The target, serine acetyltransferase from Mycobacteriales: MIPERIWLTSIRLHRRGLHRCARILKAVNAVAFSTALPPEADVADDVVLWHHGMGVVIHPDTTIGRGVQIAHGVTVAAGAPHAGSGMGVVVEDGVTIGAGACIIPKEGYGLTLGRGCVVGANAVVTKDVPPGAVAVGPGADIRQRTPRTLD

The starting design, a 78-residue minibinder: DEHDGQVIIFLKDEDGNPKIIVFQYKDGVVKLVNADDDEIEVFDDETFSEENIEKYKKIAKEKYPDAEIVMVIVDEDQ

Structure prediction before any mutation:
């Protein structure tokens, strides 16, 4: 998995103090795969980005545990706009995040996606998700077109 | 404060896995840094000349003989 390995390499270089090299790798991922994958994040080495992580945007304060899968178009924010705030998202082990989901802590707060939980496609999650729970996004509202009547 | 330059070499092995090798230049010394390896190799090169960059590419091929170089990024602070 090419974008995951470039991301993980950027994290290792960042930890060794090679911050400019790490930023260059982030830029390479952004140009090649349309991602925003920060070297400041704490990410387990088995992370999977479906569809090469296209459209995935991750906040630098994010922590990602083992066995996590993230679909395309996912946004992971934080309770503050800048890195180092302590208001990041913690994605615990075994979590799956569906396509287009937005994980957006309230201002001033972090957020935990509990072990093994599932975040459904296009869900907007603003509160902790308990272990094993499912956060469901909106479904389509299917309506029959009604012919106009002369009453 | 002393970010004098780097050469980043991207290789792709036969299975499509990326390999990344960094040559960091600082104060007349080049260090090879491999993210997958804790060892650091030091070179007594004075500049990122074209001749030295070709040397780094050769070293990268020697470390990963079954991989092909797919990109080289040269980033200098000057």

The site is a mostly helical patch near the target's N-terminus. Target Ile2, Ile6, Thr9, Leu13, Leu18, Cys21, Ile24, Leu25 and Val28 form a largely nonpolar surface, accompanied by positively charged Arg5, Arg12, Arg16 and Arg20. The binder lays its beta strands across this patch. All structures and changes in binding described here are computed, and none is measured.

Each variant makes swaps in the reference, the best binder so far. Residues belong to the binder unless assigned to the target.

## Variant 1

What happens with F10L in strand 1, N34E in strand 3 and D36W in a loop?

Result: Predicted affinity falls, and the starting design remains the reference. There, Phe10 rests on target Leu25 and Val28, Asn34 makes a backbone hydrogen bond to target Arg16, and Asp36 grazes target Arg12. The variant cannot be placed reliably, and the three effects cannot be separated.

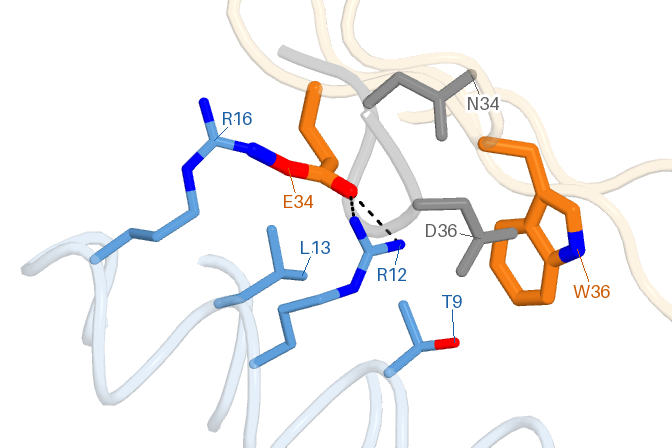
D36W and N34E are shown with old side chains in gray, new ones in orange, and target Thr9, Arg12, Leu13 and Arg16 in blue. Dashes in these pictures mark polar contacts in a single prediction; some don't hold up in repeat predictions, and the text doesn't count them.

## Variant 2

What does V33Y do in strand 3?

Result: Predicted affinity rises, and Tyr33 joins the reference. Like the valine before it, the tyrosine lies against target Arg16 and Leu18. Its broader ring may cover the leucine and the arginine's hydrocarbon stem more fully.

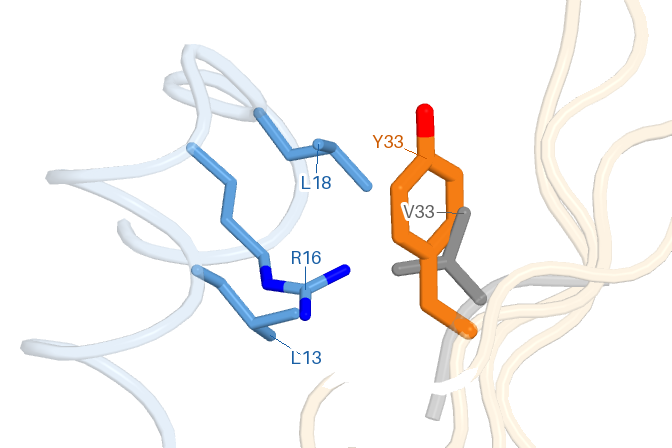
V33Y is shown with target Leu13, Arg16 and Leu18.

## Variant 3

How do Q6A, V22A and E39D, in strands 1, 2 and 4, fare together?

Result: They are predicted to be very helpful, and all three are carried forward. Ala6 keeps the glutamine's contact with target Arg20 but gives up target Cys21. Ala22 still meets target Leu13 and Cys21, while position 39 has no lasting contact before or after.

Gln24 now touches target Cys21 and hydrogen bonds to the backbone of target Arg20 and Cys21, although some packing is lost elsewhere. The smaller side chains may let the sheet settle closer, but no single swap can be credited.

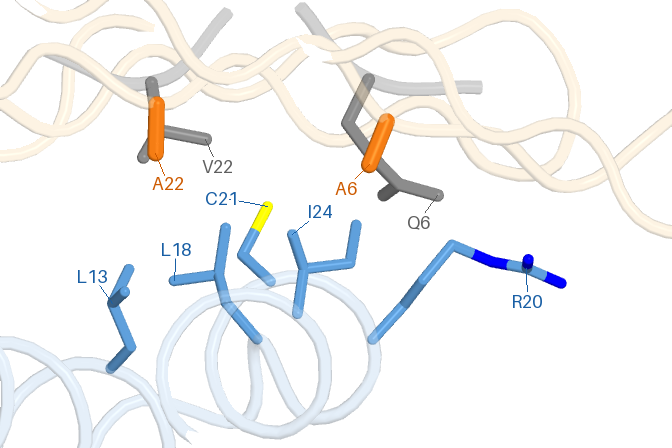
Q6A and V22A appear beside target Leu13, Leu18, Arg20, Cys21 and Ile24.

## Variant 4

What follows from I8F in strand 1, I73V in strand 5 and D77L near the C-terminus?

Result: Predicted affinity falls sharply, so the reference stands. Ile8 nestles against target Cys21, Ile24 and Leu25, Ile73 meets target Ile24, and Asp77 forms a salt bridge with target Arg20. No dependable binding position emerges for the variant. Leucine cannot keep that bridge, and the resized side chains may fit poorly around target Ile24.

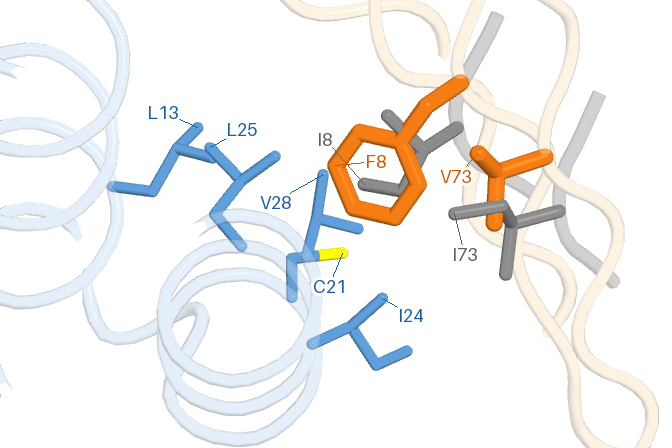
I8F and I73V are drawn with target Leu13, Cys21, Ile24, Leu25 and Val28.

## Variant 5

What about D38W in strand 4 with I73M?

Result: The pair is predicted to be very harmful and is dropped. Asp38 holds target Arg16 through a salt bridge and a backbone hydrogen bond, while Ile73 touches target Ile24. The new contacts are uncertain, but tryptophan removes the charge pairing, and flexible methionine may pack less snugly.

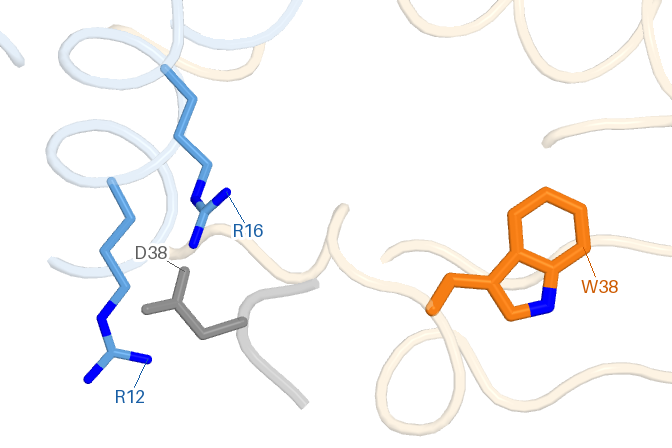
D38W, laid onto the earlier design's pose, is shown with target Arg12 and Arg16.

## Variant 6

What does F10L do alone?

Result: Predicted affinity falls, and Phe10 stays. In the current reference its ring reaches target Ile6, Leu25 and Val28, whereas leucine only brushes target Val28. Pro18 gains contact with target Arg5, but this apparently cannot replace the ring's nonpolar coverage.

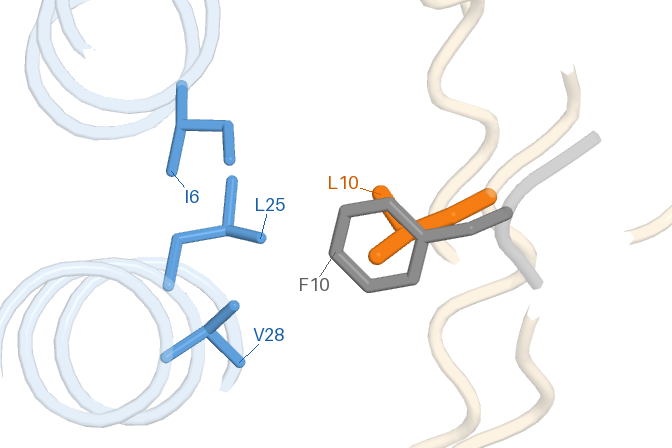
F10L appears with target Ile6, Leu25 and Val28.

## Variant 7

How does the binder respond to G5A in strand 1?

Result: Predicted affinity falls steeply, so glycine is retained. Gly5 only skims target Arg20, and alanine has no stable contact. Yet the binder shifts, separating Phe10 from target Val28, Ala35 from target Thr9 and Ile73 from target Ile24. Glycine may permit a backbone shape that even a methyl group disturbs.

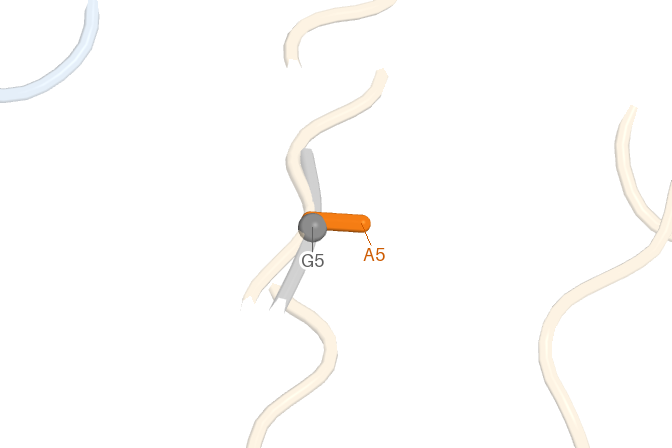
G5A is shown with the old binder laid onto the new pose and no target residue near enough to draw.

## Variant 8

What is the effect of L32M in strand 3?

Result: The swap is predicted to be harmless but brings no gain, so Leu32 remains. Neither side chain steadily engages the target. Elsewhere, Pro18 trades contact with target Ile2 for target Arg5.

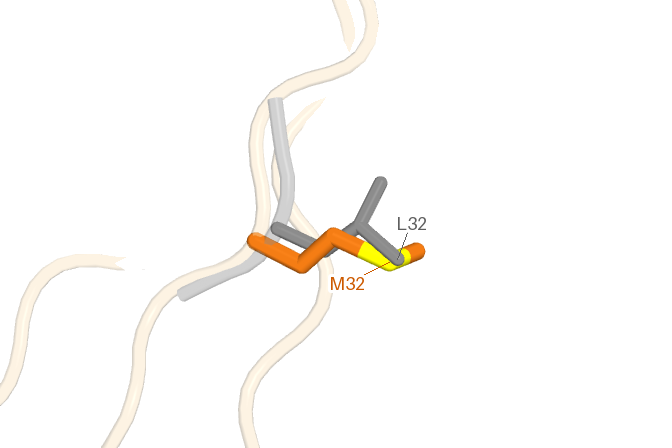
L32M is shown with no target residue within drawing range.

## Variant 9

What happens with Y33R?

Result: A large fall in predicted affinity leaves Tyr33 in place. The tyrosine currently leans on target Leu13. Arginine keeps that contact and also touches target Arg16, but brings positive charge close to target Arg12 and Arg16, making repulsion a likely cause. The salt bridge from Asp36 to target Arg5 also disappears.

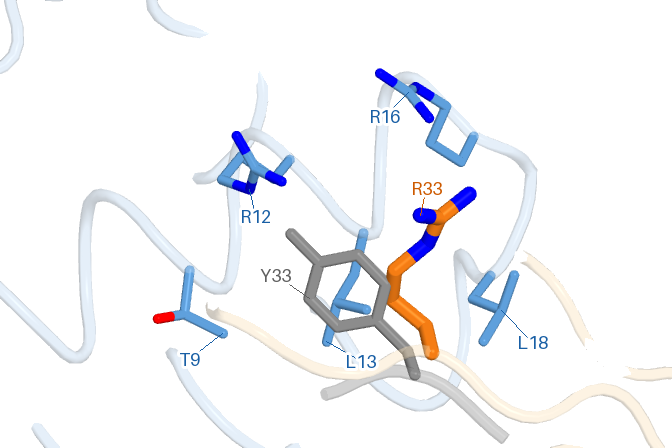
Y33R is drawn among target Thr9, Arg12, Leu13, Arg16 and Leu18.

## Variant 10

How do A22V and Q24G in strand 2 combine with D38G?

Result: Together they are predicted to be very harmful, and none is kept. Val22 retains target Leu13 but loses target Cys21. Gly24 gives up the glutamine's packing and its hydrogen bonds to the target backbone. Gly38 preserves the backbone hydrogen bond to target Arg16 but cannot form the salt bridge. Contacts gained elsewhere apparently fail to compensate.

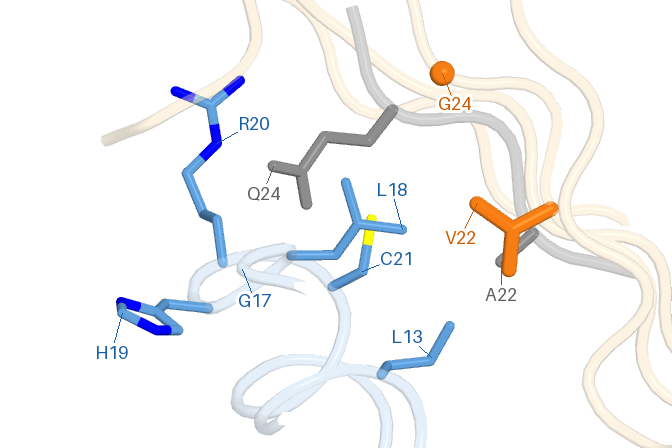
Q24G and A22V appear with target Leu13 and the target stretch from Gly17 to Cys21.

## Variant 11

What do F23L and Q24D do in strand 2?

Result: Predicted affinity is about unchanged, and the reference stays. Either residue at position 23 only grazes target Cys21. Asp24 keeps target Leu18 but loses packing with target Cys21 and the hydrogen bonds to the target backbone. A new backbone hydrogen bond from Asp4 to target Arg20 may help offset this, so Gln24's bonds seem replaceable.

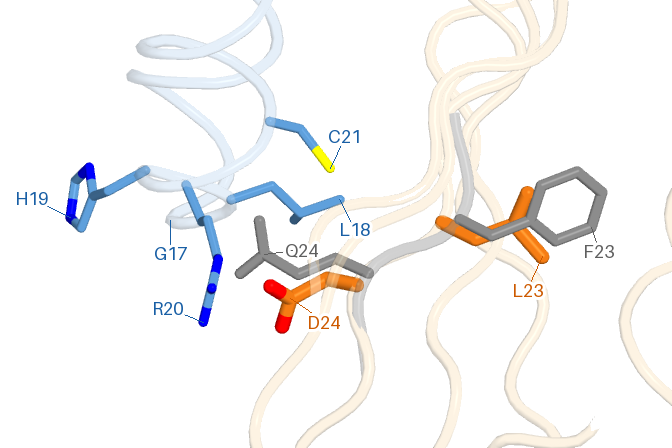
Q24D and F23L are shown beside target Gly17, Leu18, His19, Arg20 and Cys21.

## Variant 12

How does L32V fare?

Result: It is predicted to be very harmful and is discarded. Valine, like leucine, has no persistent target contact, but the binder moves and Pro18 leaves target Ile2. Direct contacts do not explain the loss. Since methionine is tolerated, the shorter, beta-branched valine may alter the binder's internal packing.

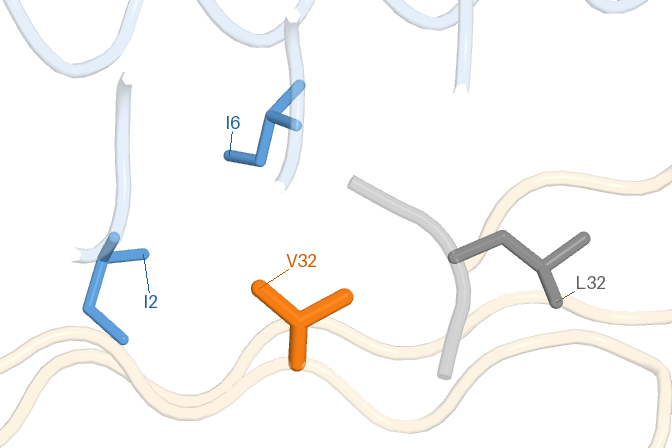
L32V is shown with target Ile2 and Ile6, the old binder laid onto the new pose.

## Variant 13

What comes of combining I8Y, F23L and D36Y?

Result: Predicted affinity falls greatly, and the reference holds. Ile8 occupies the patch at target Cys21, Ile24 and Leu25, Phe23 hardly reaches the target, and Asp36 pairs with target Arg5. The variant's placement is uncertain. A bulky ring with a hydroxyl may suit the nonpolar patch poorly, and Tyr36 lacks the charge for a salt bridge.

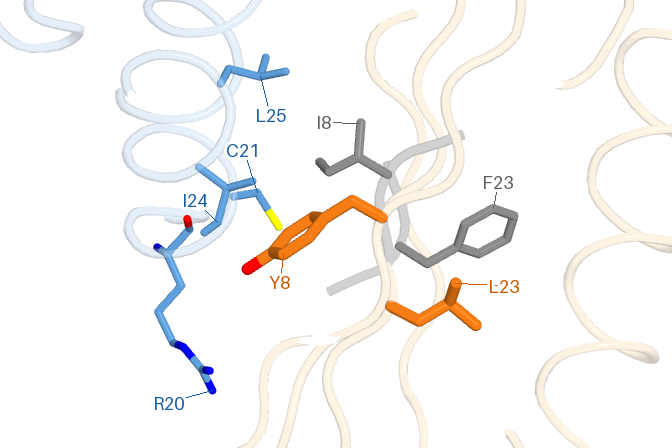
I8Y and F23L appear with target Arg20, Cys21, Ile24 and Leu25.

## Variant 14

What about Y25K in strand 2 with M71G in strand 5?

Result: The pair is predicted to be helpful, and both swaps enter the reference. Position 25 has no steady target contact in either form, and Gly71 loses only a glancing touch on target Val28. Elsewhere, Pro18 gains packing against target Arg5, and Tyr33 against target Arg12. The benefit seems indirect and cannot be assigned to either swap.

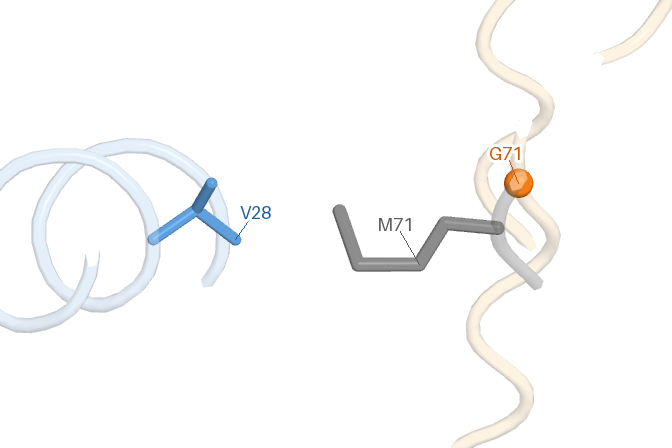
M71G is drawn with target Val28.

## Variant 15

What happens when I8P accompanies P18A in strand 2?

Result: Predicted affinity falls sharply, and neither is adopted. Ile8 covers its nonpolar patch, while Pro18 meets target Ile2 and Arg5, with a backbone hydrogen bond to the latter. The variant yields no trustworthy arrangement. Proline at position 8 removes a backbone hydrogen bond donor and may distort strand 1, though losing Pro18 could also matter.

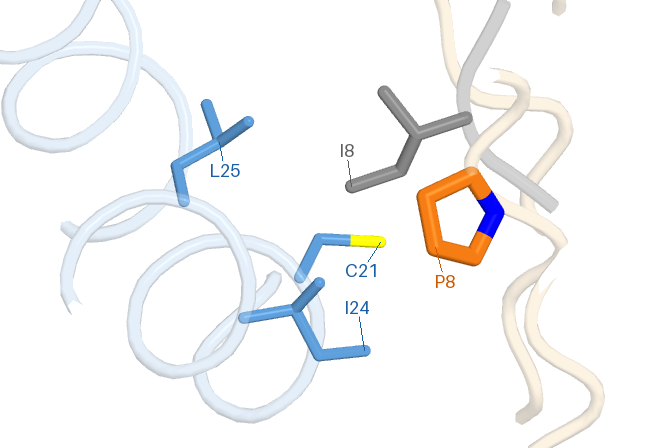
I8P is shown with target Cys21, Ile24 and Leu25.

## Variant 16

How do G5Q and D38Y perform together?

Result: They are predicted to be very harmful, leaving the reference unchanged. Gln5, like glycine, scarcely reaches target Arg20. Tyr38 keeps the backbone hydrogen bond to target Arg16 but loses the salt bridge. Ile20 also loses packing with target Leu25, and Gln24 with target Arg20 and Cys21. Lost charge and reduced backbone freedom could both contribute.

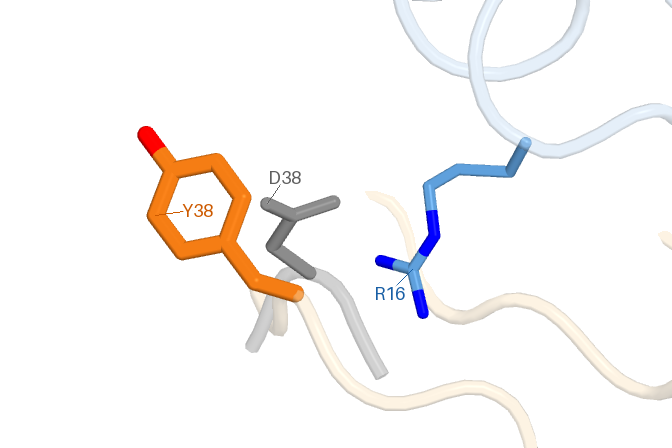
D38Y appears beside target Arg16.

## Variant 17

What follows from A22E, K31M and D75P, in strands 2, 3 and 5?

Result: Predicted affinity falls far below that of the reference, which stays. Ala22 sits against target Leu13 and Cys21, Lys31 brushes target Leu18, and Asp75 bridges to target Arg20 while touching target Ile24. Without a reliable new pose, the likely suspects are a charge on nonpolar surface at position 22 and a strand-disrupting proline in place of an acid.

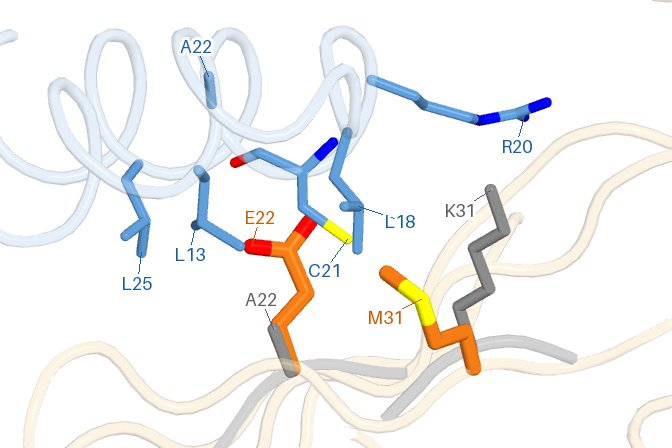
A22E and K31M, laid onto the earlier design's pose, are shown with target Leu13, Leu18, Arg20, Cys21 and Leu25.

## Variant 18

What does G5E do alone?

Result: It is predicted to be harmful, and Gly5 stays. Glutamate forms no lasting contact, even with nearby target Arg20. Gln24 gains a hydrogen bond to the backbone of target His19, but Ala6 leaves target Arg20 and Asp36 loses its bridge to target Arg5. This again suggests a backbone preference for glycine.

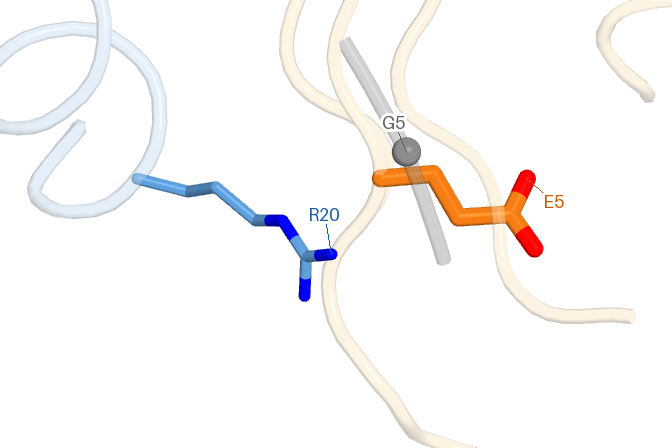
G5E is drawn with target Arg20.

## Variant 19

What is the effect of P18E with D75V?

Result: Predicted affinity falls steeply, and both are set aside. Pro18 lies against target Ile2 and Arg5, and Asp75 pairs with target Arg20. Glutamate could in principle attract target Arg5, but no credible pose supports this. Losing the proline's packing or the Asp75 salt bridge may be responsible.

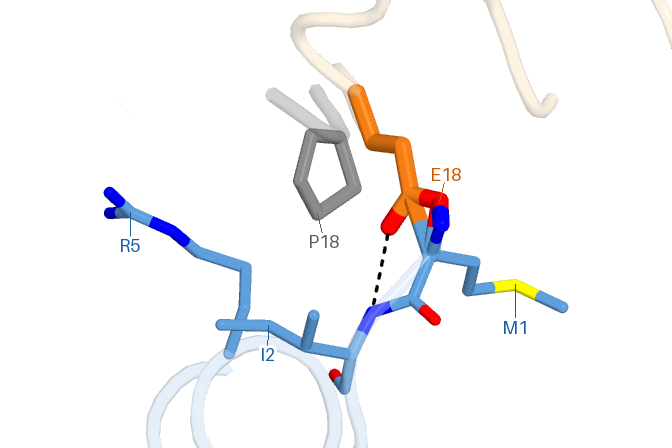
P18E appears with target Met1, Ile2 and Arg5.

## What does this target want from a binder?

The best design is variant 14, with Q6A, V22A, Y25K, V33Y, E39D and M71G. Its predicted affinity is far above that of the start, and its interface is modelled with confidence.

Its sequence: DEHDGAVIIFLKDEDGNPKIIAFQKKDGVVKLYNADDDDIEVFDDETFSEENIEKYKKIAKEKYPDAEIVGVIVDEDQ

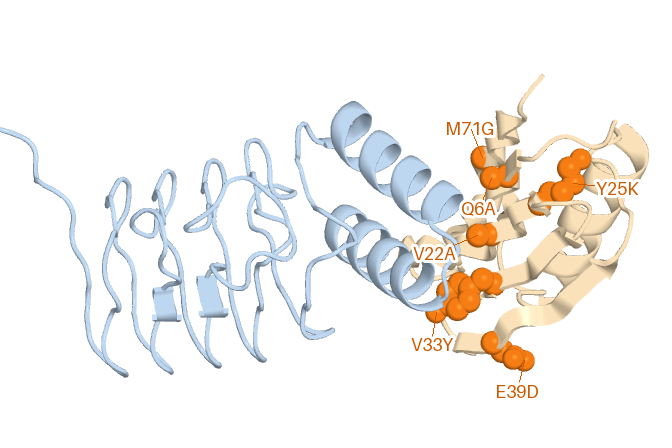
The whole final complex shows the target in pale blue, the binder in pale orange and the side chains that differ from the start as orange spheres.

The predictions favor a closely fitted nonpolar center: Ile8 on target Cys21, Ile24 and Leu25, an aromatic Phe10 on target Leu25 and Val28, and support from Pro18, Ile20 and Ile73. Tyrosine at position 33, against target Arg12, Leu13 and Arg16, is the only gain isolated by a single swap. Small residues at positions 6 and 22 are favored as part of a group, as are Lys25 and Gly71. Gln24 hydrogen bonds to the target backbone, though aspartate is tolerated there alongside F23L.

Around that center, the predictions favor acids facing arginines: Asp36 for target Arg5, Asp38 for target Arg16, and Asp75 and Asp77 for target Arg20. Every variant that removes one fares worse, although each also carries other swaps.

The predictions disfavor positive charge at position 33, leucine at position 10 and, in the combinations tried, aromatics or proline at position 8. They also favor keeping Gly5 and avoiding valine at position 32, two positions that hardly meet the target yet appear to govern how the binder sits on it.